The binder covers a surface of the target formed by short helices and the loops next to them, where aromatic side chains lie among charged and polar ones. The target is a DUF2132 domain-containing protein from Pseudomonadota, possibly a single domain of it, and the binder is a helical minibinder of 91 residues.

Target sequence: MNQTSKDPLHGKKLADILDELLDYYGGFDGLSREVDIRCFCIDPSVKSSLKFLRTTPWAREKVESLYLYVLRQKAKAAKQAALESENE

Starting binder: SVEERKAHSLEMYKETMADLREALKKFKKGGLSKKERAELKHEIYFLIAPALSLVDFLKANASNEEQRRKAEEAGAHVEEIYKSFKELAAQ

The two are predicted to dock like this:
Amino acid sequence: MNQTSKDPLHGKKLADILDELLDYYGGFDGLSREVDIRCFCIDPSVKSSLKFLRTTPWAREKVESLYLYVLRQKAKAAKQAALESENE
Amino acid sequence: SVEERKAHSLEMYKETMADLREALKKFKKGGLSKKERAELKHEIYFLIAPALSLVDFLKANASNEEQRRKAEEAGAHVEEIYKSFKELAAQ
Repeated sequence: MNQTSKDPLHGKKLADILDELLDYYGGFDGLSREVDIRCFCIDPSVKSSLKFLRTTPWAREKVESLYLYVLRQKAKAAKQAALESENE
Repeated sequence: SVEERKAHSLEMYKETMADLREALKKFKKGGLSKKERAELKHEIYFLIAPALSLVDFLKANASNEEQRRKAEEAGAHVEEIYKSFKELAAQ
């Protein structure tokens, strides 16, 4: 079966997802406002967050869902920027 | 499933709380170097944060009043530990 070829997260490492979210939201302060996971607001670190996410499927799903949202927002911004350049 | 995730979260919560009790015991006992105290403080927050998140999940997914009450009691307990530890760690 080849159904996994339509998964936008195929081959994406959780550590990379977390890094991109932190970059997009400006650190753990921003990320914690977007996702209700206490590891992002109580003495947060990449190491502690990854440990929790790797052992807690529902939490990982929340983070992955937020990441898909962010990818959609980045694609929307890129399309808008392209349109603005074209109008110059 | 939700029931499998609840069972897993409850197991993790119990394990996390056992580790948290041991870490708090060491911290309250004292006799730690400045570096050891700082490292243990990190470890305790490393346990409090997932404990609260696990209880939040159990509370949000309680299927009856008994489950909801137990999750709320557990959450209040961990919140009190967190509050008390913040005061202790500031010393």

Every structure and binding effect described here is computed, not measured. Each mutant is built on, and compared with, the best design so far, called the reference.

## Mutant 1: R5->D

R5 lies in the binder's first helix. The starting design has no reliable pose, so R5 has no contacts to assign. With aspartate here, predicted affinity increases greatly, and this mutant becomes the reference.

D5 rests against target W58, close to the like charge of target E61. That pairing hardly explains the gain; removing the bulky arginine may be what counts.

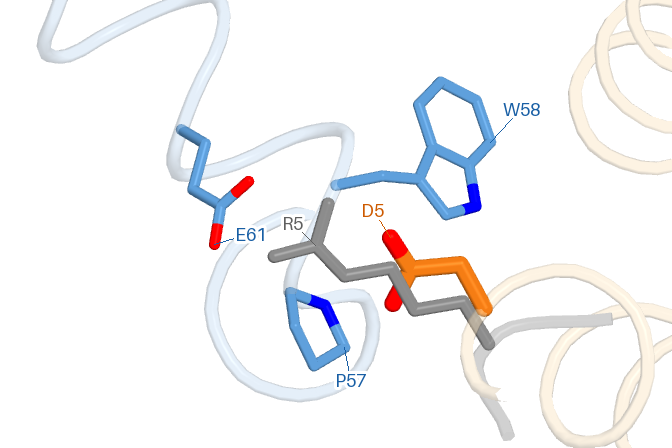
R5->D near target P57, W58 and E61, with the old side chain gray, the new one orange and target residues blue. Throughout, dashed lines are the polar contacts of just the one model drawn; the discussion ignores those that don't recur across predictions.

## Mutant 2: F57->Y

Binder F57, in the second helix, lies against target W58. Tyrosine is predicted to be tolerated, and the reference stays.

Y57 keeps that contact, although binder F46 loses touch with target K47. The ring probably does the work, with the hydroxyl adding little.

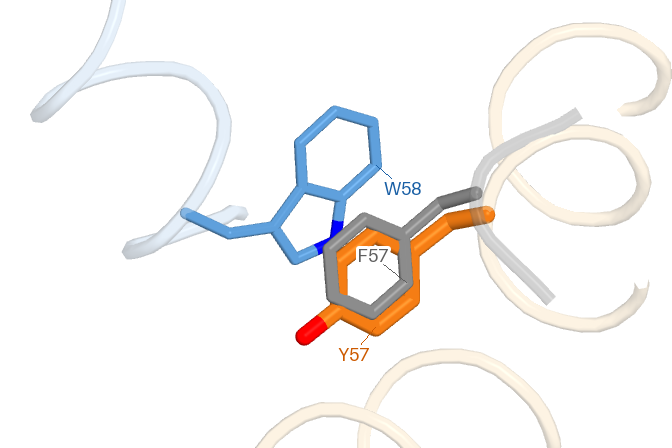
F57->Y beside target W58.

## Mutant 3: A49->Y and S53->L

In the second helix, A49 touches target R38, C39 and I42. S53 contacts R38 and F52 and hydrogen-bonds to the R38 backbone. The double mutant is predicted to bind far worse.

No dependable pose remains. Larger side chains may crowd this close approach, and leucine cannot make the serine's hydrogen bond, but neither substitution can be blamed alone.

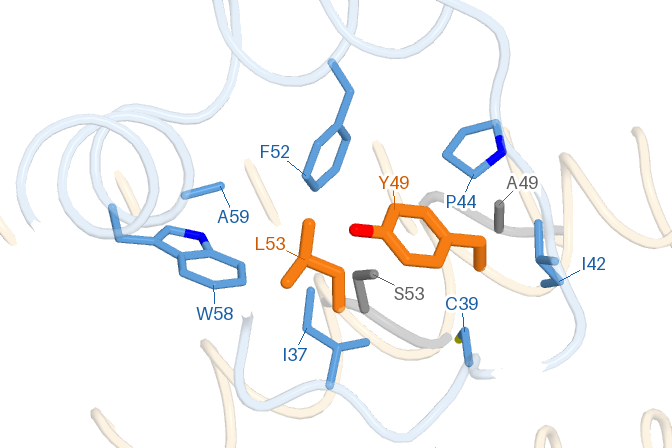
A49->Y and S53->L among target I37, C39, I42, F52 and W58.

## Mutant 4: L54->A

Binder L54, also in the second helix, leans on target F52. Shortening it to alanine is predicted to be severely damaging.

A54 makes no lasting contact, and binder M12 trades target T55 for F52. A methyl group seems too short to cover the aromatic ring from here.

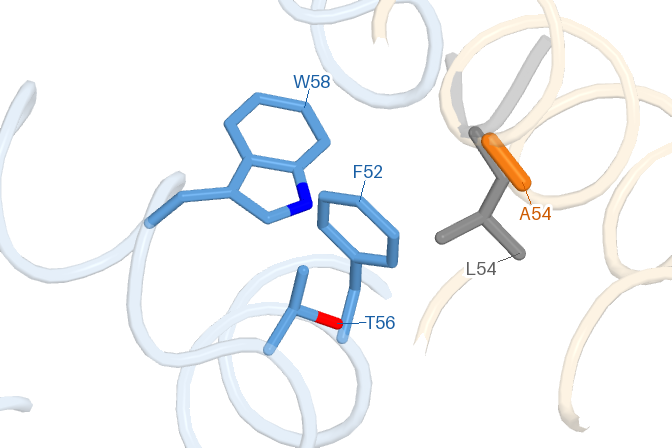
L54->A near target F52, T56 and W58.

## Mutant 5: E79->H

From the binder's third helix, E79 forms a salt bridge with target R38. Predicted binding is reduced with histidine.

H79 has no stable partner on the target. Losing the negative charge opposite the arginine is a plausible cause.

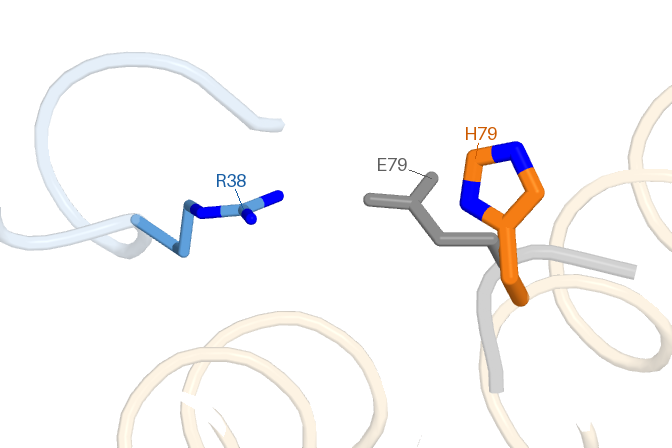
E79->H opposite target R38.

## Mutant 6: D5->N

Binder D5 touches target W58 and sits near E61. Asparagine leaves predicted binding essentially unchanged, so D5 is kept.

N5 still meets W58, without the like-charge pairing, while binder F46 loses target K47. Negative charge therefore seems unnecessary here: the two short polar residues serve about equally.

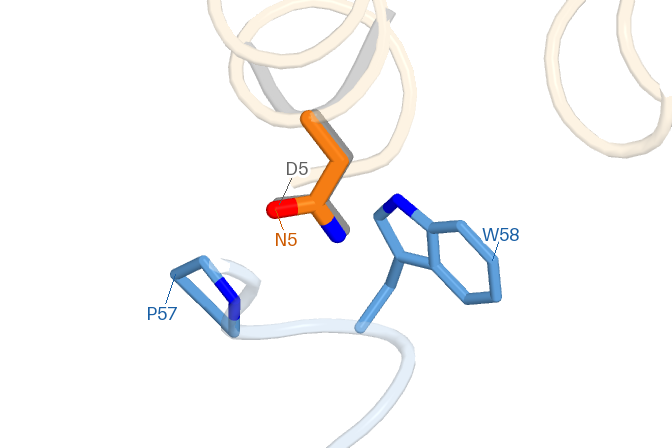
D5->N beside target P57 and W58.

## Mutant 7: F57->N

This substitution replaces the binder ring that lies on target W58 with a small amide. Predicted affinity decreases sharply.

N57 still reaches W58, binder H8 gains contacts with target T56 and P57, and D5 is no longer near E61. Touching the tryptophan is apparently not enough; the broad face shared by phenylalanine and tyrosine probably matters.

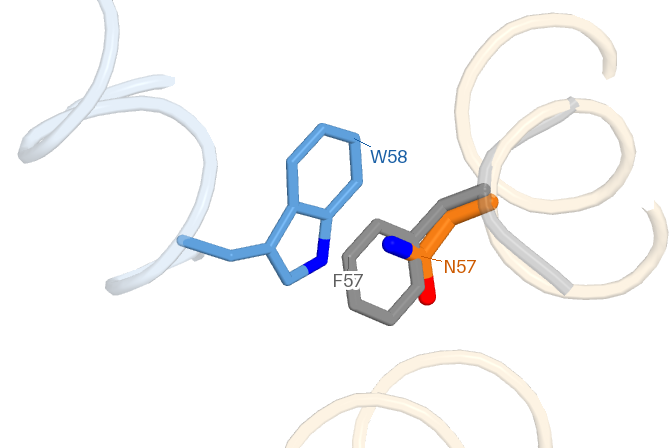
F57->N next to target W58.

## Mutant 8: L52->P

L52 sits within the binder's second helix, against target R38. The proline mutant is predicted to bind much worse.

Its placement on the target becomes uncertain. Proline lacks the backbone NH that a helix uses for hydrogen bonding, so it may distort the main binding helix as well as remove the leucine's contact.

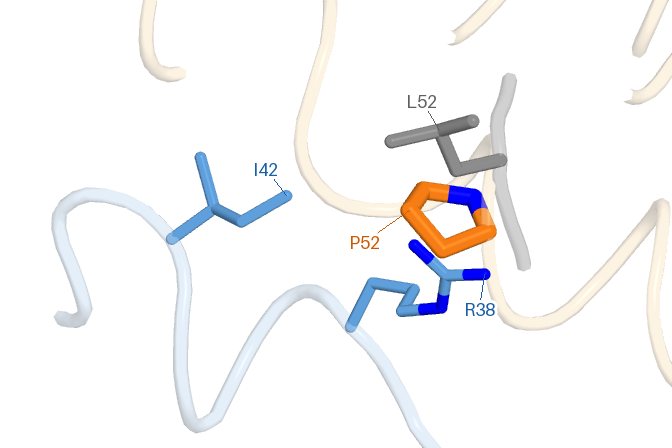
L52->P, laid onto the earlier design's pose, near target R38 and I42.

## Mutant 9: P50->D

Binder P50, in the same helix, touches target C39 and F52. Aspartate is predicted to be damaging.

D50 keeps only F52. Elsewhere, binder Y45 gains target I42, F46 loses K47, and D5 parts from E61. Placing a carboxylate against a nonpolar patch likely costs hydration without offering a charged partner.

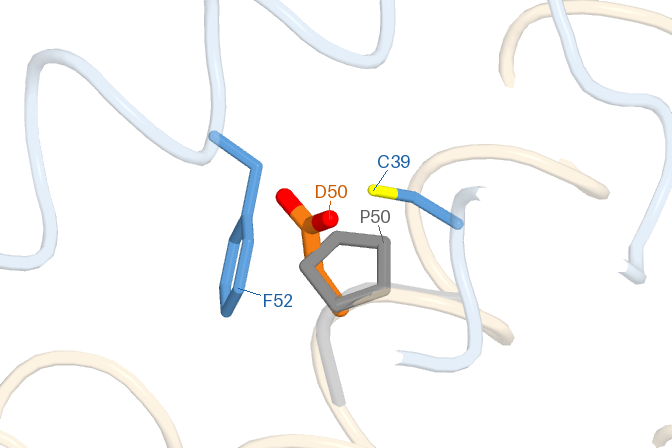
P50->D facing target C39 and F52.

## Mutant 10: Y45->L and L54->Y

In the second helix, Y45 contacts target D43 and L54 contacts target F52. Together the substitutions are predicted to be advantageous, and both pass into the new reference.

L45 touches I42 as well as D43. Y54 keeps F52 and reaches T56, hydrogen-bonding to it, while binder M12 loses T55. Added nonpolar contact and the new hydrogen bond could each help; their shares are unknown.

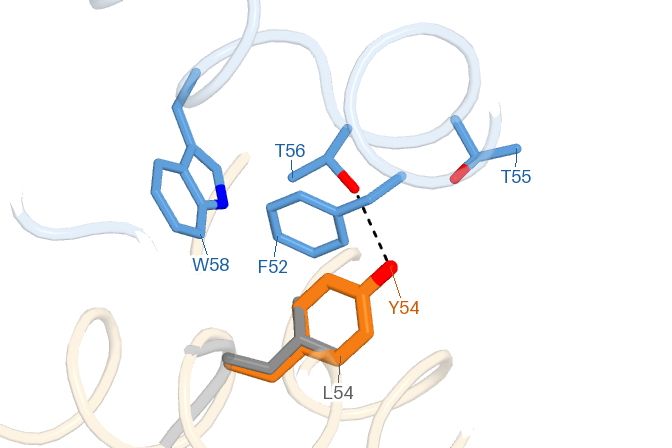
L54->Y among target F52, T55, T56 and W58.

## Mutant 11: H8->R and L45->K

H8, in the first helix, hydrogen-bonds to the backbone of target T55, and L45 covers target I42 and D43. Predicted binding is greatly reduced for this pair.

R8 touches P57 but lacks the backbone bond. K45 forms a salt bridge with D43 and gives up I42. Binder H42 and Y54 also lose their hydrogen bonds to target D43 and T56. One new charge pair apparently cannot offset these losses, whichever substitution causes them.

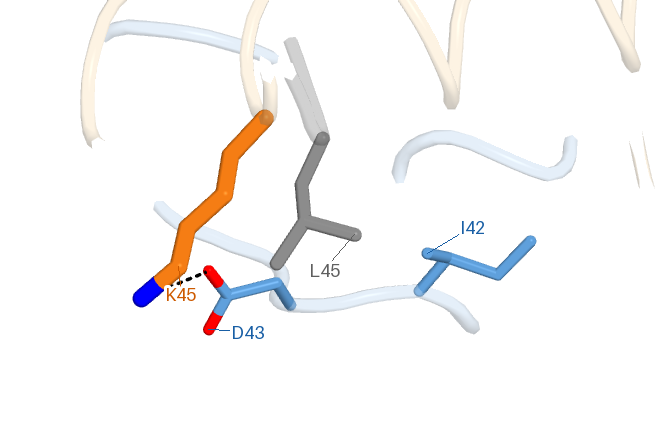
L45->K beside target I42 and D43.

## Mutant 12: F46->I and A49->D

Binder F46 touches target S48, while A49 nestles against R38, C39 and I42. With both replaced, predicted affinity decreases steeply.

The model settles on no reliable pose. Aspartate may fit poorly in the alanine's tight space, even with R38 nearby, or isoleucine may be a poor stand-in for the ring. Both failed pairs that alter A49 enlarge it, which is suggestive only.

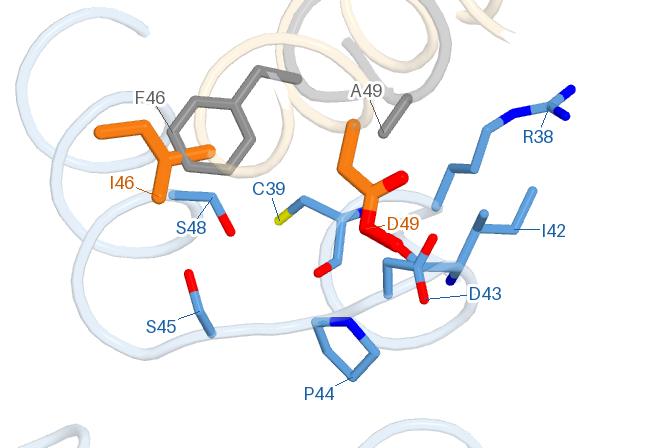
F46->I and A49->D near target R38, C39, I42 and S48.

## Mutant 13: P50->A

In the current reference, binder P50 touches target F52. The alanine mutant is predicted to bind better and takes over as the reference.

A50 retains F52, and binder F46 now reaches target C39 and F52. Alanine probably lets the helix adopt a more regular shape while staying small and nonpolar. Aspartate also removes the proline yet lowers predicted affinity, so the replacement's chemistry appears to matter.

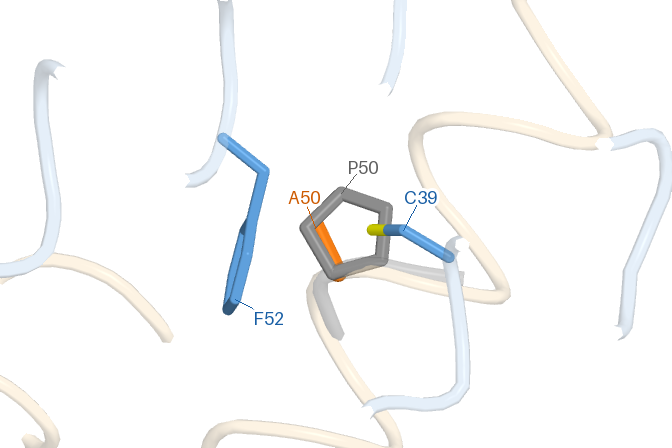
P50->A facing target C39 and F52.

## Mutant 14: S53->E and E79->I

Binder S53 hydrogen-bonds to the target R38 backbone and touches F52; binder E79 pairs with the R38 side chain. Here predicted affinity decreases.

E53 keeps the backbone bond and contacts R38, F52 and W58, but I79 has no lasting contact. Binder F46 loses C39, H42 gains contact with D43, and D5 leaves E61. Losing E79 could suffice, as mutant 5 suggests, leaving the effect of E53 unresolved.

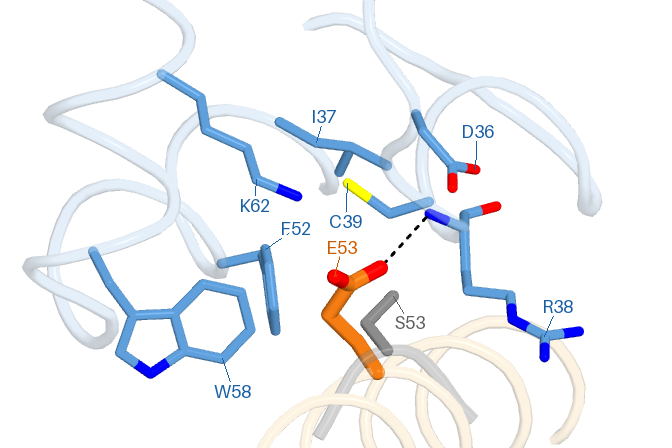
S53->E near target R38, C39, F52 and W58.

## Mutant 15: D56->H

D56, in the binder's second helix, makes a salt bridge with target R38. Predicted binding is about the same with histidine, and D56 stays.

H56 lies against R38 and hydrogen-bonds to target D36, while binder E79 loses its own salt bridge. The new contacts may compensate, so charge pairing with R38 does not appear indispensable.

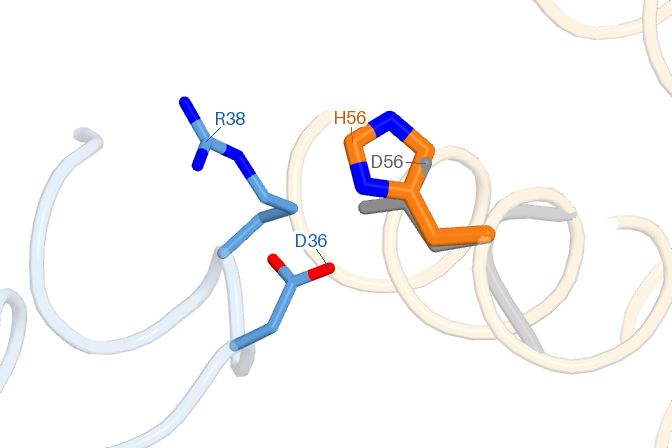
D56->H beside target D36 and R38.

## Mutant 16: F57->W

The phenyl ring of binder F57 rests on target W58. The larger tryptophan is predicted to be tolerated, with no clear gain, so the reference is retained.

W57 touches the same residue. An aromatic face seems to be what counts, whatever its size.

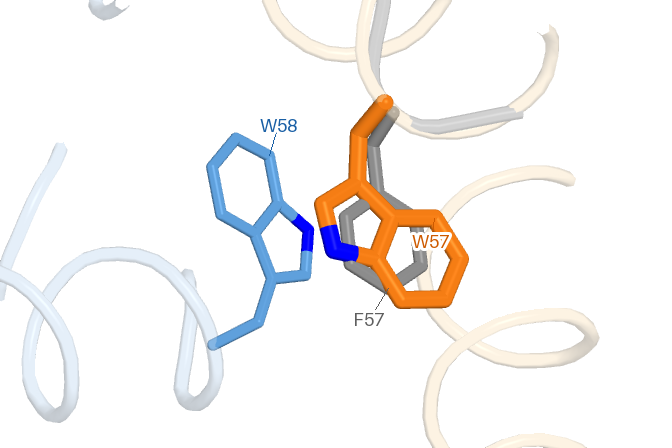
F57->W against target W58.

## The design and its target

The best design is mutant 13, carrying R5->D, Y45->L, P50->A and L54->Y. It has a confidently modelled interface and is predicted to bind far better than the start.

Final binder: SVEEDKAHSLEMYKETMADLREALKKFKKGGLSKKERAELKHEILFLIAAALSYVDFLKANASNEEQRRKAEEAGAHVEEIYKSFKELAAQ

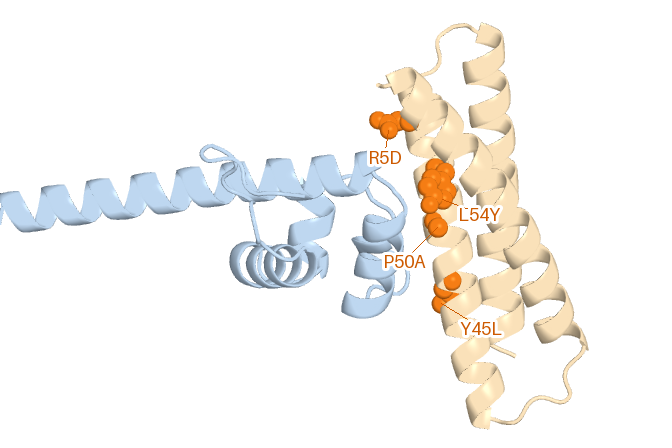
The whole final complex, with the target pale blue, the binder pale orange and side chains that differ from the start as orange spheres.

The predictions favor a binder whose second helix covers the target's aromatic residues. Target W58 calls for an aromatic ring at binder position 57 and accepts a short polar residue at 5. Target F52 is best served by a large side chain at 54 and alanine at 50, with binder F46 alongside. Tyrosine at 54 and leucine at 45, near target I42, are favored as a pair.

Around target R38, the predictions support keeping binder A49, L52, S53 and E79, although the evidence at 49 and 53 comes only from double mutants. Position 56 accepts aspartate or histidine. Binder H8, S9 and H42 supply modelled hydrogen bonds to target T55, W58 and D43.

They disfavor arginine at binder position 5, shrinking 54 or 57, aspartate at 50 and proline at 50 or 52. Enlarging 49, or placing long basic residues at 8 and 45 together, also looks risky.